# Side-chain replacements in a nanobody against a 6-phosphogluconate dehydrogenase domain protein

Target, a 6-phosphogluconate dehydrogenase NADP-binding domain-containing protein from Pseudomonadota: MERIGFIGLGSQGGPMAERIAVAGYPLMLWARRADALAPFLEKGATAAPDIATLGAACDHVGICVVDDAGVAEIVDQLLPAMRPGSRIVIHSTILPDHCVALAERCAERGIAFLDAPVSGGGPAAAAGTLILMCGGAVDVFEAARPVLESFGGLIVRMGDVGAGQRAKIVNNALMAANMGLAHAAMEAGRALDLDGAALRDLIKASSGRSFGFEVYARLPTPGAFAHGAPLLRKDLGLLMASLPDDAGAEALSRAAMPFLSVACGD

Starting nanobody, numbered sequentially like the target: QVQLVESGGGLVQPGGSLRLSCVDSRSVVGNIEHNWYRQAPGKERELVAALLGELGDIYADSVKGRFTISRDNAKNTVYLQMRDLKPEDTAVYYCNLRIYRDDLRDPWGQGTQVTVSS

Computed backbone of the complex, before any changes:
């Protein structure tokens, strides 16, 4: 069995690591805070004293941390210690160009790289039903897939390195735009003197429906979406930065921003 | 096949607390939203709280700051912690899954009664 390292034991990463252990893989963990490790040690996982030790001991290292800076910091410590033929899998949502740059650094040392951002949140992670959008070489994807099946229910290769990140960014930009269109439609209905509750019910049952509309329709106010709105604005920003003069990306942003501005408190 | 079972309702005095539970054994790929709704006598069913997965939580204005939705992944259980209960919170509380697949219907629980009175 491959020796699995996992770094990032937050709301998604913790349950993902638990699923890897339940699948029977040898699991080694590192966490900044030692108390985050205790539940896993009780279940037979081992703790690494530092990231370099984890890198030296593992064939597959999964990373699920908050942002690009955290991923880069961890990879800087892993790469000098990892053996050729090992792999790094990034579950964090980071810039696609950062994935490409990290993969090039990995390749210089014979280390395979896969970006595999996830969708579904902590509950899906715990249930083993996450959606994984993967970017990397086909042989790297297929070698990693058995480990990913510990916590993934739908595992799709989207293309080469960075394609997983690009797919997630596109989906979330569309979600943001759909919420923005829902907001605009309800404002137009008010301007036309339509009953707001009846209009929500009509659209939810009609061809104008979307996942974004259904979420929007349940909000008492746009401000009730204060947690999700910054996340969607971030991903929309990543799309816009990736395609600065693209008419489609601009159309998505134009649709999304009136709602996102209000939901974020701008 | 898969069923949602609510529990934890009861009679409580104003200002009191209750924690509702909903056991969910469903294994469905993708995003699943766990919702709590309530229905008072003679009124329409209304959303109380929702777990939106990675997009966070939402709450009805009437319960924001008093109610908290959460999930214990190890027990496949969704909770609604209700604090500072008021007579207007009296209702049958239902849990519900929103499953974003066209081939599946969203399941509902049978409901649990919460009564807030002196």
């Amino acid at each position: 069995m491959e020796r699995i390292g996992f770094i990032g034991l937050g709301s998604q990463g913790g349950p993902m690591a638990e699923r890897i252990a339940v699948a029977g893989y040898p699991l080694m963990l590192w966490a900044r805070r030692a108390d985050a490790l205790a539940p896993f040690l009780e279940k037979g996982a081992t703790a690494a004293p530092d990231i370099a030790t984890l890198g030296a001991a593992c064939d597959h290292v999964g990373i699920c941390v908050v942002d690009d800076a955290g991923v880069a910091e961890i990879v800087d410590q892993l790469l000098p210690a990892m053996r050729p033929g090992s792999r790094i899998v990034i579950h964090s949502t980071i810039l696609p160009d950062h994935c490409v740059a990290l993969a090039e650094r990995c390749a210089e040392r014979g280390i395979a790289f896969l970006d595999a951002p996830v969708s579904g949140g902590g509950p899906a992670a715990a249930a083993g039903t996450l959606i994984l959008m993967c970017g990397g070489a086909v042989d790297v994807f297929e070698a990693a897939r058995p480990v990913l099946e510990s916590f993934g229910g739908l595992i799709v290769r989207m293309g080469d390195v960075g394609a997983g990140q690009r797919a997630k960014i596109v989906n979330n930009a569309l979600m943001a735009a759909n919420m923005g269109l829902a907001h605009a439609a309800m404002e137009a209905g008010r301007a036309l003197d339509l009953d707001g509750a009846a209009l929500r019910d009509l659209i939810k049952a009609s061809s104008g429906r979307s996942f974004g509309f259904e979420v929007y329709a349940r909000l008492p106010t746009p401000g009730a979406f204060a947690h999700g709105a910054p996340l969607l604005r971030k991903d929309l920003g990543l799309l816009m930065a990736s395609l600065p003069d693209d008419a489609g990306a601009e159309a998505l942003s134009r649709a999304a921003m009136p709602f996102l501005s209000v939901a974020c408190g701008d | 096949q898969v069923q949602l079972v609510e529990s934890g309702g009861g009679l409580v005095q104003p200002g009191g607390s209750l924690r509702l539970s909903c056991v969910d054994s469903r294994s469905v790929v993708g995003n699943i939203e766990h919702n709590w709704y309530r229905q008072a006598p003679g009124k329409e069913r209304e959303l109380v709280a929702a777990l939106l997965g990675e997009l966070g939580d939402i709450y009805a204005d009437s319960v924001k700051g008093r109610f908290t939705i959460s999930r214990d992944n190890a027990k496949n259980t969704v909770y609604l912690q209700m604090r500072d209960l008021k007579p207007e919170d009296t209702a049958v509380y239902y849990c519900n899954l929103r499953i974003y697949r066209d081939d599946l219907r969203d399941p509902w629980g049978q409901g649990t009664q919460v009564t807030v009175s002196s």

All structures and effects on binding here are a model's predictions, and none has been measured.

## G30F+L55P

In the binder's CDR1, Gly30 makes a backbone hydrogen bond with the target's Thr129. In CDR2, Leu55 lies against target Phe225, Gly228 and Leu232, and its backbone bonds to Gly228.

G30F+L55P likely disfavors complex formation. The model cannot place this mutant reliably. Proline lacks a backbone NH and phenylalanine may crowd the glycine's site, so either could be responsible.

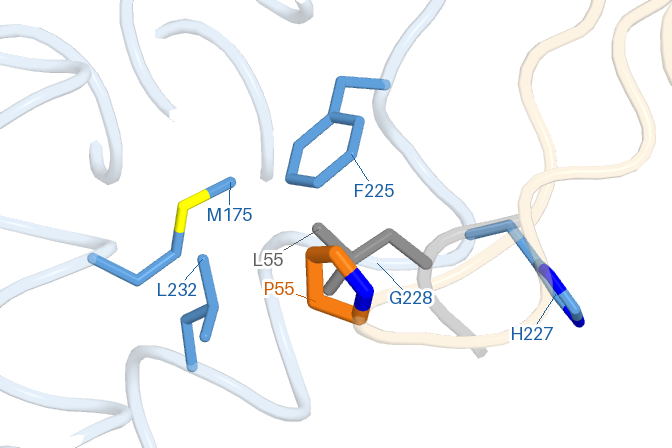
L55P near target Phe225, Gly228 and Leu232, with the old side chain gray, the new one orange and target residues blue. The close-ups each come from a single predicted structure, whose polar contacts are dashed; the text follows the consensus of the predictions, so the two can differ.

## G30T+Y100F

The working design is still the starting nanobody. Gly30, Thr129's partner, is now replaced along with CDR3's Tyr100, which rests on target Phe211.

Given G30T+Y100F, the model would expect diminished binding. Again the pose is uncertain. Both mutants so far remove Gly30, hinting that its small size or flexibility matters.

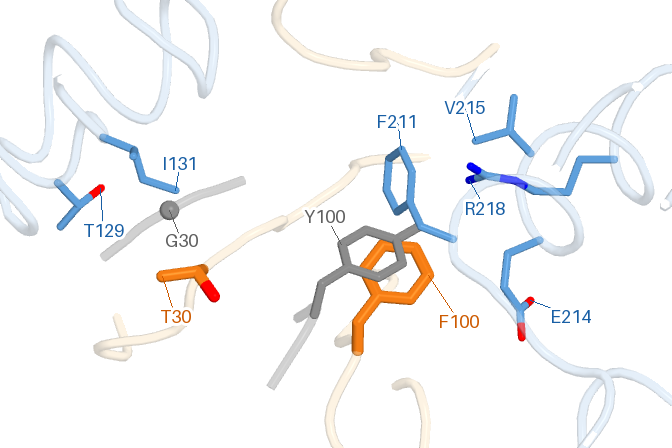
G30T+Y100F with target Thr129, Ile131, Phe211 and Glu214.

## L52W

Leu52 in CDR2 touches the target's Phe225.

After L52W, the binder is predicted to lose affinity relative to the working design. No dependable pose emerges to explain this, though tryptophan may simply be too bulky here.

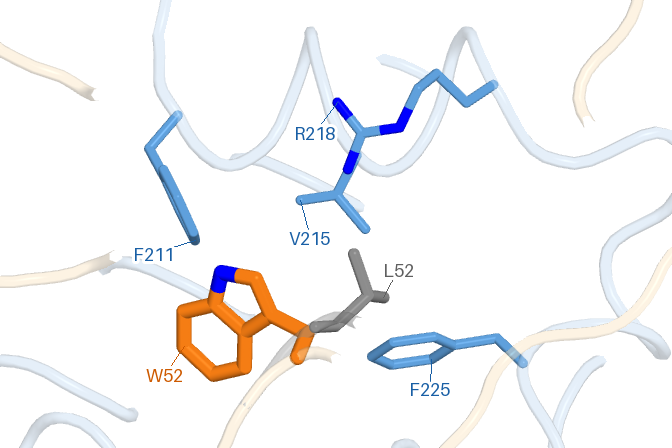
L52W near target Phe211, Val215, Arg218 and Phe225.

## Y100F

This replacement removes only the hydroxyl from Tyr100, the ring against target Phe211.

If Y100F is made, the binder is expected to bind about equally well, and the working design stays as it is. Phe100 contacts target Ser210, Phe211 and Glu214. The hydroxyl seems dispensable, which points to G30T as the cause of the earlier loss.

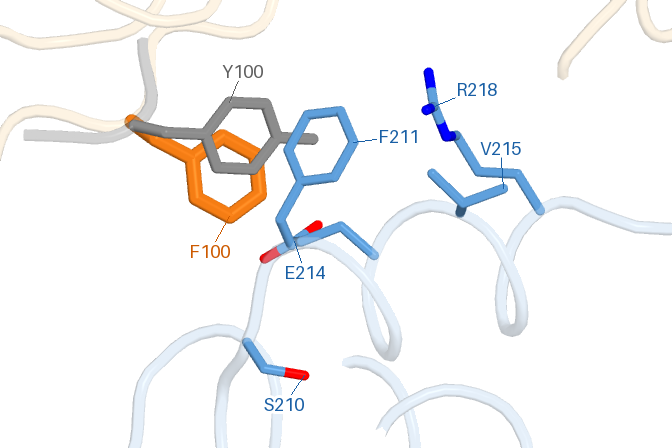
Y100F beside target Ser210, Phe211 and Glu214.

## L55W+Y100F

Y100F is now paired with a larger residue in place of Leu55, the neighbor of target Phe225, Gly228 and Leu232.

L55W+Y100F likely favors complex formation, and it becomes the working design. Trp55 keeps leucine's contacts and also reaches target Asn172 and Met175, while binder Glu54 gains a hydrogen bond to the backbone of target Gly120. Since Y100F alone changes little, the gain probably comes from the indole filling a largely nonpolar pocket.

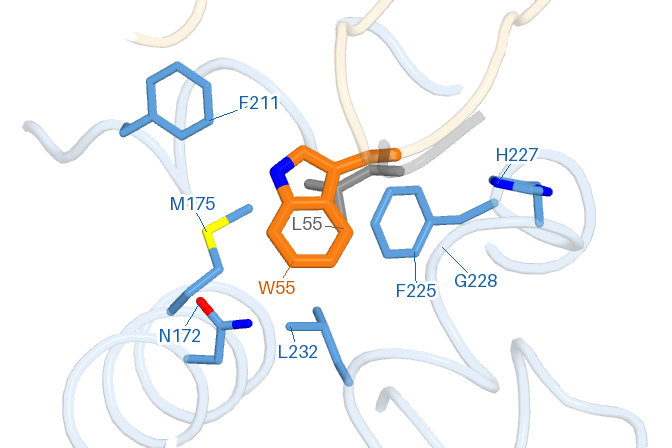
L55W among target Asn172, Met175, Phe225, Gly228 and Leu232.

## E33M

Glu33 in CDR1 touches target Phe211 and forms a salt bridge with Arg218.

Given E33M, the model would expect greatly improved binding, and Met33 is carried forward. It lies along a target helix, against Phe211, Glu214, Val215 and Arg218. Binder Asn31 gains a hydrogen bond to target Ser119, although Ile58 and Phe100 each shed a contact.

A salt bridge is not always the best use of a position. Glutamate probably pays to lose its water beside a phenyl ring and another acid, whereas methionine can fit against the nonpolar parts of all these side chains.

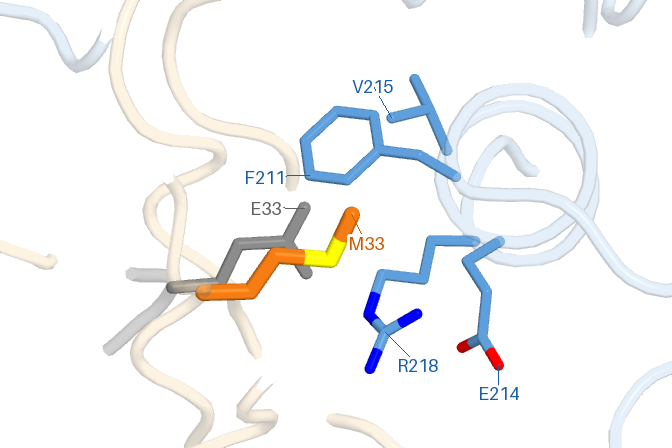
E33M against target Phe211, Glu214, Val215 and Arg218.

## G53D+R105P

Gly53 in CDR2 only grazes target Gly120 and Gly121, and CDR3's Arg105 has no lasting contact with the target.

After G53D+R105P, predicted affinity is roughly level with the working design, so neither replacement is kept. Asp53 meets target Gly120 and Phe211, and Pro105 stays off the interface. Binder Leu52 gains contact with target Arg218, but Gly30 and Asn31 lose their hydrogen bonds to the target, so gains and losses may cancel.

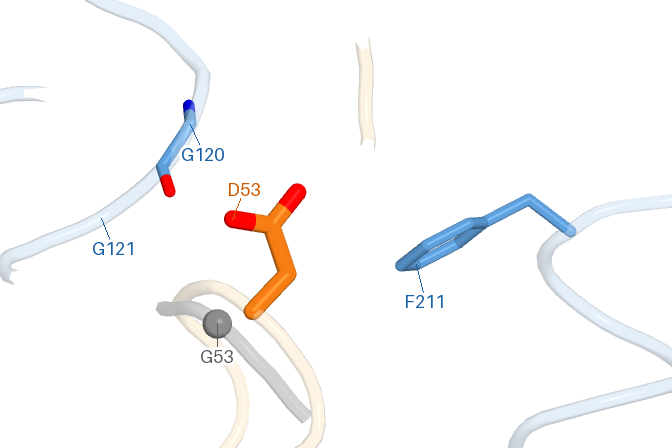
G53D near target Gly120, Gly121 and Phe211.

## N31P+G53D

Asn31 in CDR1 hydrogen-bonds to target Ser119 and touches Phe211. Its replacement accompanies that of Gly53, which skims the target's Gly120 and Gly121.

If N31P+G53D is made, the binder is expected to bind better, and both replacements join the working design. Pro31 and Asp53 both lean on Phe211. Binder Val29 reaches target Ile131 and Leu52 reaches Arg218, while the bonds from positions 30 and 31 disappear. Proline may stiffen CDR1 in a useful shape, but it is not tested alone and the pair may act together.

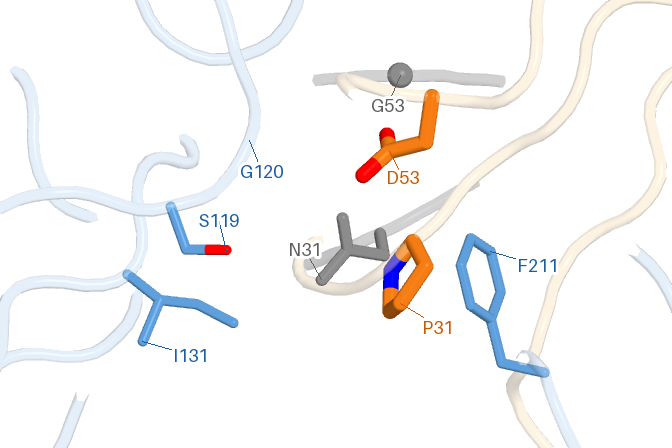
N31P+G53D with target Ser119, Gly120, Ile131 and Phe211.

## N35R+G56T

Binder Asn35 hydrogen-bonds to target Arg218, and Gly56 in CDR2 brushes His227.

N35R+G56T likely disfavors complex formation strongly. With no trustworthy pose, the reasons are conjecture: Arg35 could repel Arg218, and threonine could strain a turn that needs glycine.

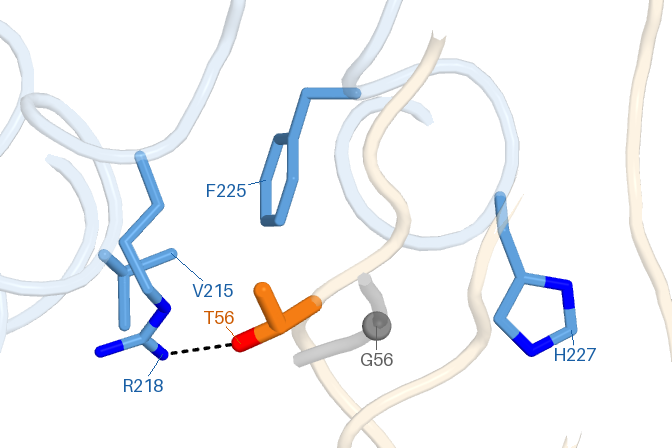
G56T near target Arg218, Phe225 and His227.

## G56P+I58K

These CDR2 replacements remove Gly56, at the edge of target His227, and Ile58, which rests on Arg218.

Given G56P+I58K, the model would expect sharply diminished binding. The pose is again unresolved. Like the previous mutant, this one both removes Gly56 and adds positive charge at a position facing Arg218, so the two explanations cannot be separated.

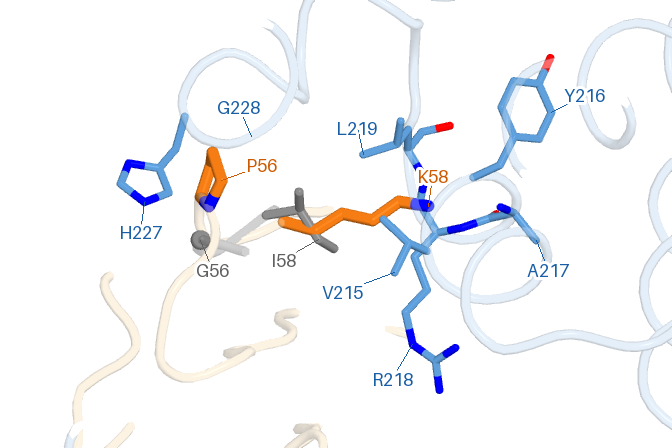
G56P+I58K laid onto the working design's pose, near target Arg218, Leu219 and His227.

## W55F+I58N

In the working design, Trp55 contacts target Asn172, Met175, Phe211, Phe225, Leu231 and Leu232, while Ile58 lies on Arg218.

After W55F+I58N, the binder is predicted to suffer a large loss in affinity. Phe55 makes the backbone bond to target Gly228 but misses Asn172 and Leu231. Asn58 bonds to Arg218's backbone and touches Leu219. The smaller ring, the lost nonpolar side chain at 58, or both may cost more than these hydrogen bonds return.

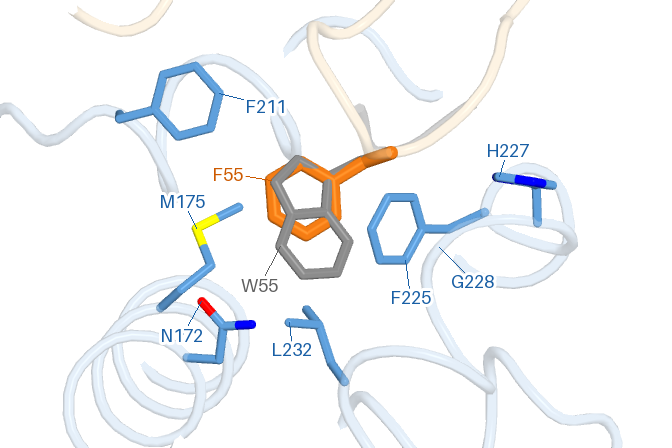
W55F among target Asn172, Met175, Phe211, Phe225 and Leu232.

## D53G+F100Y

Two binder positions revert: Asp53, which touches target Phe211, and Phe100, which touches Phe211 and Glu214.

If D53G+F100Y is made, the binder is expected to bind worse. Tyr100 adds a hydrogen bond to the backbone of target Ser210, but Gly53 makes no stable contact and binder Met33 slips off target Val215. Tyrosine and phenylalanine were about equivalent earlier, which suggests that Asp53 contributes in this setting.

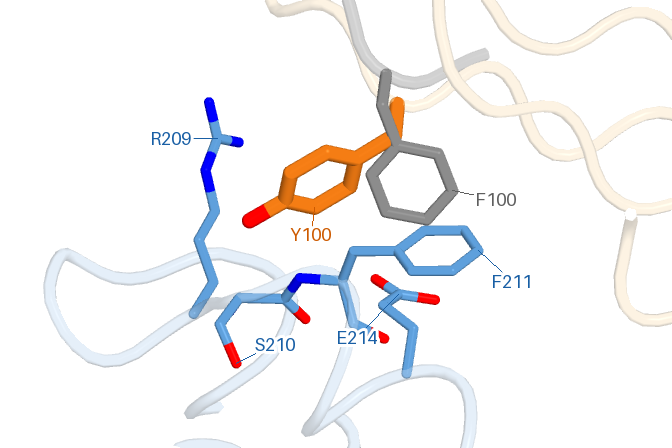
F100Y beside target Ser210, Phe211 and Glu214.

## M33E+D106N

Binder Met33 spans target Phe211, Glu214, Val215 and Arg218, while Asp106 in CDR3 has no persistent partner on the target.

M33E+D106N likely disfavors complex formation by a wide margin. Glu33 restores the Arg218 salt bridge but gives up Glu214 and Val215, and Asn106 stays clear of the target. Binder Val29, Leu52 and Asp53 lose contacts, and Arg98 comes near the like-charged target Lys204. This mirrors E33M, so losing methionine is probably the main cause.

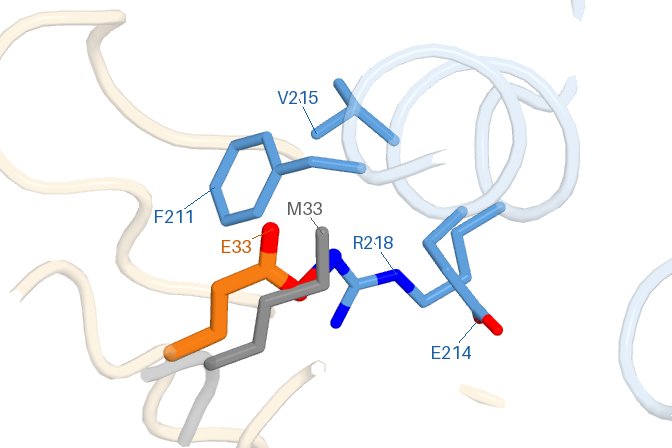
M33E against target Phe211, Glu214, Val215 and Arg218.

## V28R+F100W

Val28 in CDR1 bonds to target Thr129 through its backbone, and Phe100 sits against target Phe211 and Glu214.

Given V28R+F100W, the model would expect much weaker binding. Arg28 keeps the backbone bond and Trp100 extends to target Arg209 and Ser210. However, binder Val29 leaves target Ile131, Leu52 moves from Arg218 to Val215, and Asp53 moves from Phe211 to Gly121 and Pro123. Either larger side chain might be shifting the binder out of its best fit.

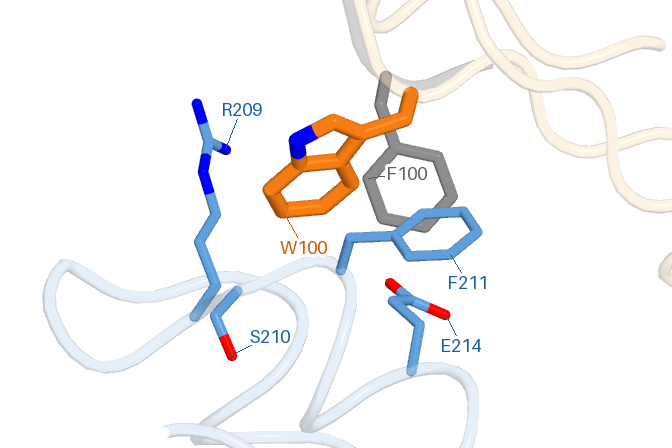
F100W near target Arg209, Ser210, Phe211 and Glu214.

## S27A+E54D

Ser27 in CDR1 scarcely reaches target Ala127 and Thr129. Glu54 in CDR2 lies against target Ser119 and hydrogen-bonds to it and to Gly120's backbone.

After S27A+E54D, predicted affinity is on a par with the working design, which is retained. Ala27 remains peripheral, and the shorter Asp54 keeps only the Ser119 bond. Binder Asp102 gains a salt bridge with target Arg209, perhaps compensating, although that bridge also appears in mutants that fare worse.

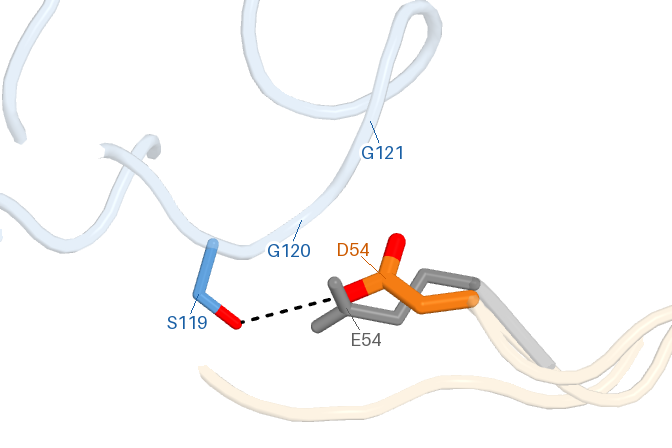
E54D beside target Ser119, Gly120 and Gly121.

## V29I

Val29 in CDR1 contacts target Thr129, Ile131 and Gly153.

If V29I is made, the binder is expected to bind about as well as before, and valine stays. Ile29 touches the same residues, so its extra carbon apparently finds little more to cover.

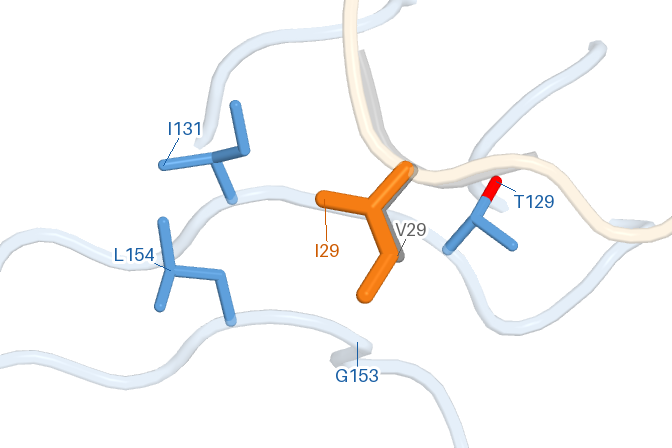
V29I near target Thr129, Ile131, Gly153 and Leu154.

## The resulting design

The best design carries N31P+E33M+G53D+L55W+Y100F. It has a confidently modelled interface and is predicted to bind far better than the starting nanobody.

Its sequence: QVQLVESGGGLVQPGGSLRLSCVDSRSVVGPIMHNWYRQAPGKERELVAALLDEWGDIYADSVKGRFTISRDNAKNTVYLQMRDLKPEDTAVYYCNLRIFRDDLRDPWGQGTQVTVSS

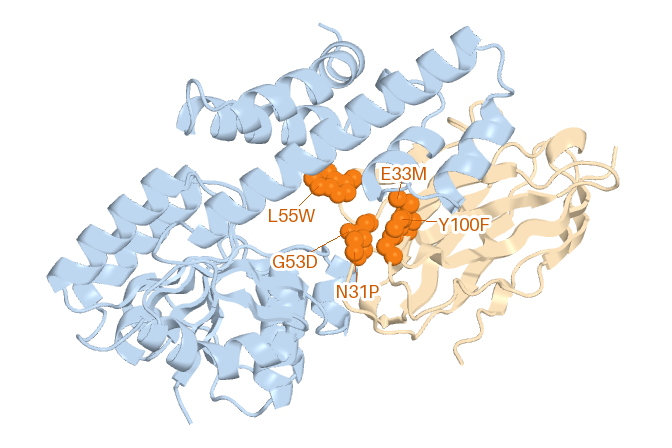
The whole final complex, with the target pale blue, the binder pale orange and the side chains that differ from the start as orange spheres.

## What this target wants from a binder

The predictions favor close, mostly nonpolar packing at two sites. On the target helix bearing Phe211, Glu214, Val215 and Arg218, they strongly prefer methionine to glutamate at binder position 33. In the pocket lined by target Met175, Phe225 and Leu232, they favor tryptophan at 55.

Around target Phe211, the model favors Pro31 together with Asp53, and a six-membered aromatic ring at 100. Binder Asn35, Leu52 and Ile58 meet target Arg218, while Arg98 pairs with Glu214. Position 29 accepts valine or isoleucine, and 54 appears to accept either acid for the bond to target Ser119.

The predictions argue against tryptophan at 52 and, less directly, against replacing Gly30. Mutants that replace Gly56, add positive charge facing Arg218, shrink Trp55 or put tryptophan at 100 also fare poorly, though each carries a second replacement. An added hydrogen bond or salt bridge is no assurance of better predicted binding, especially when it comes at the cost of packing.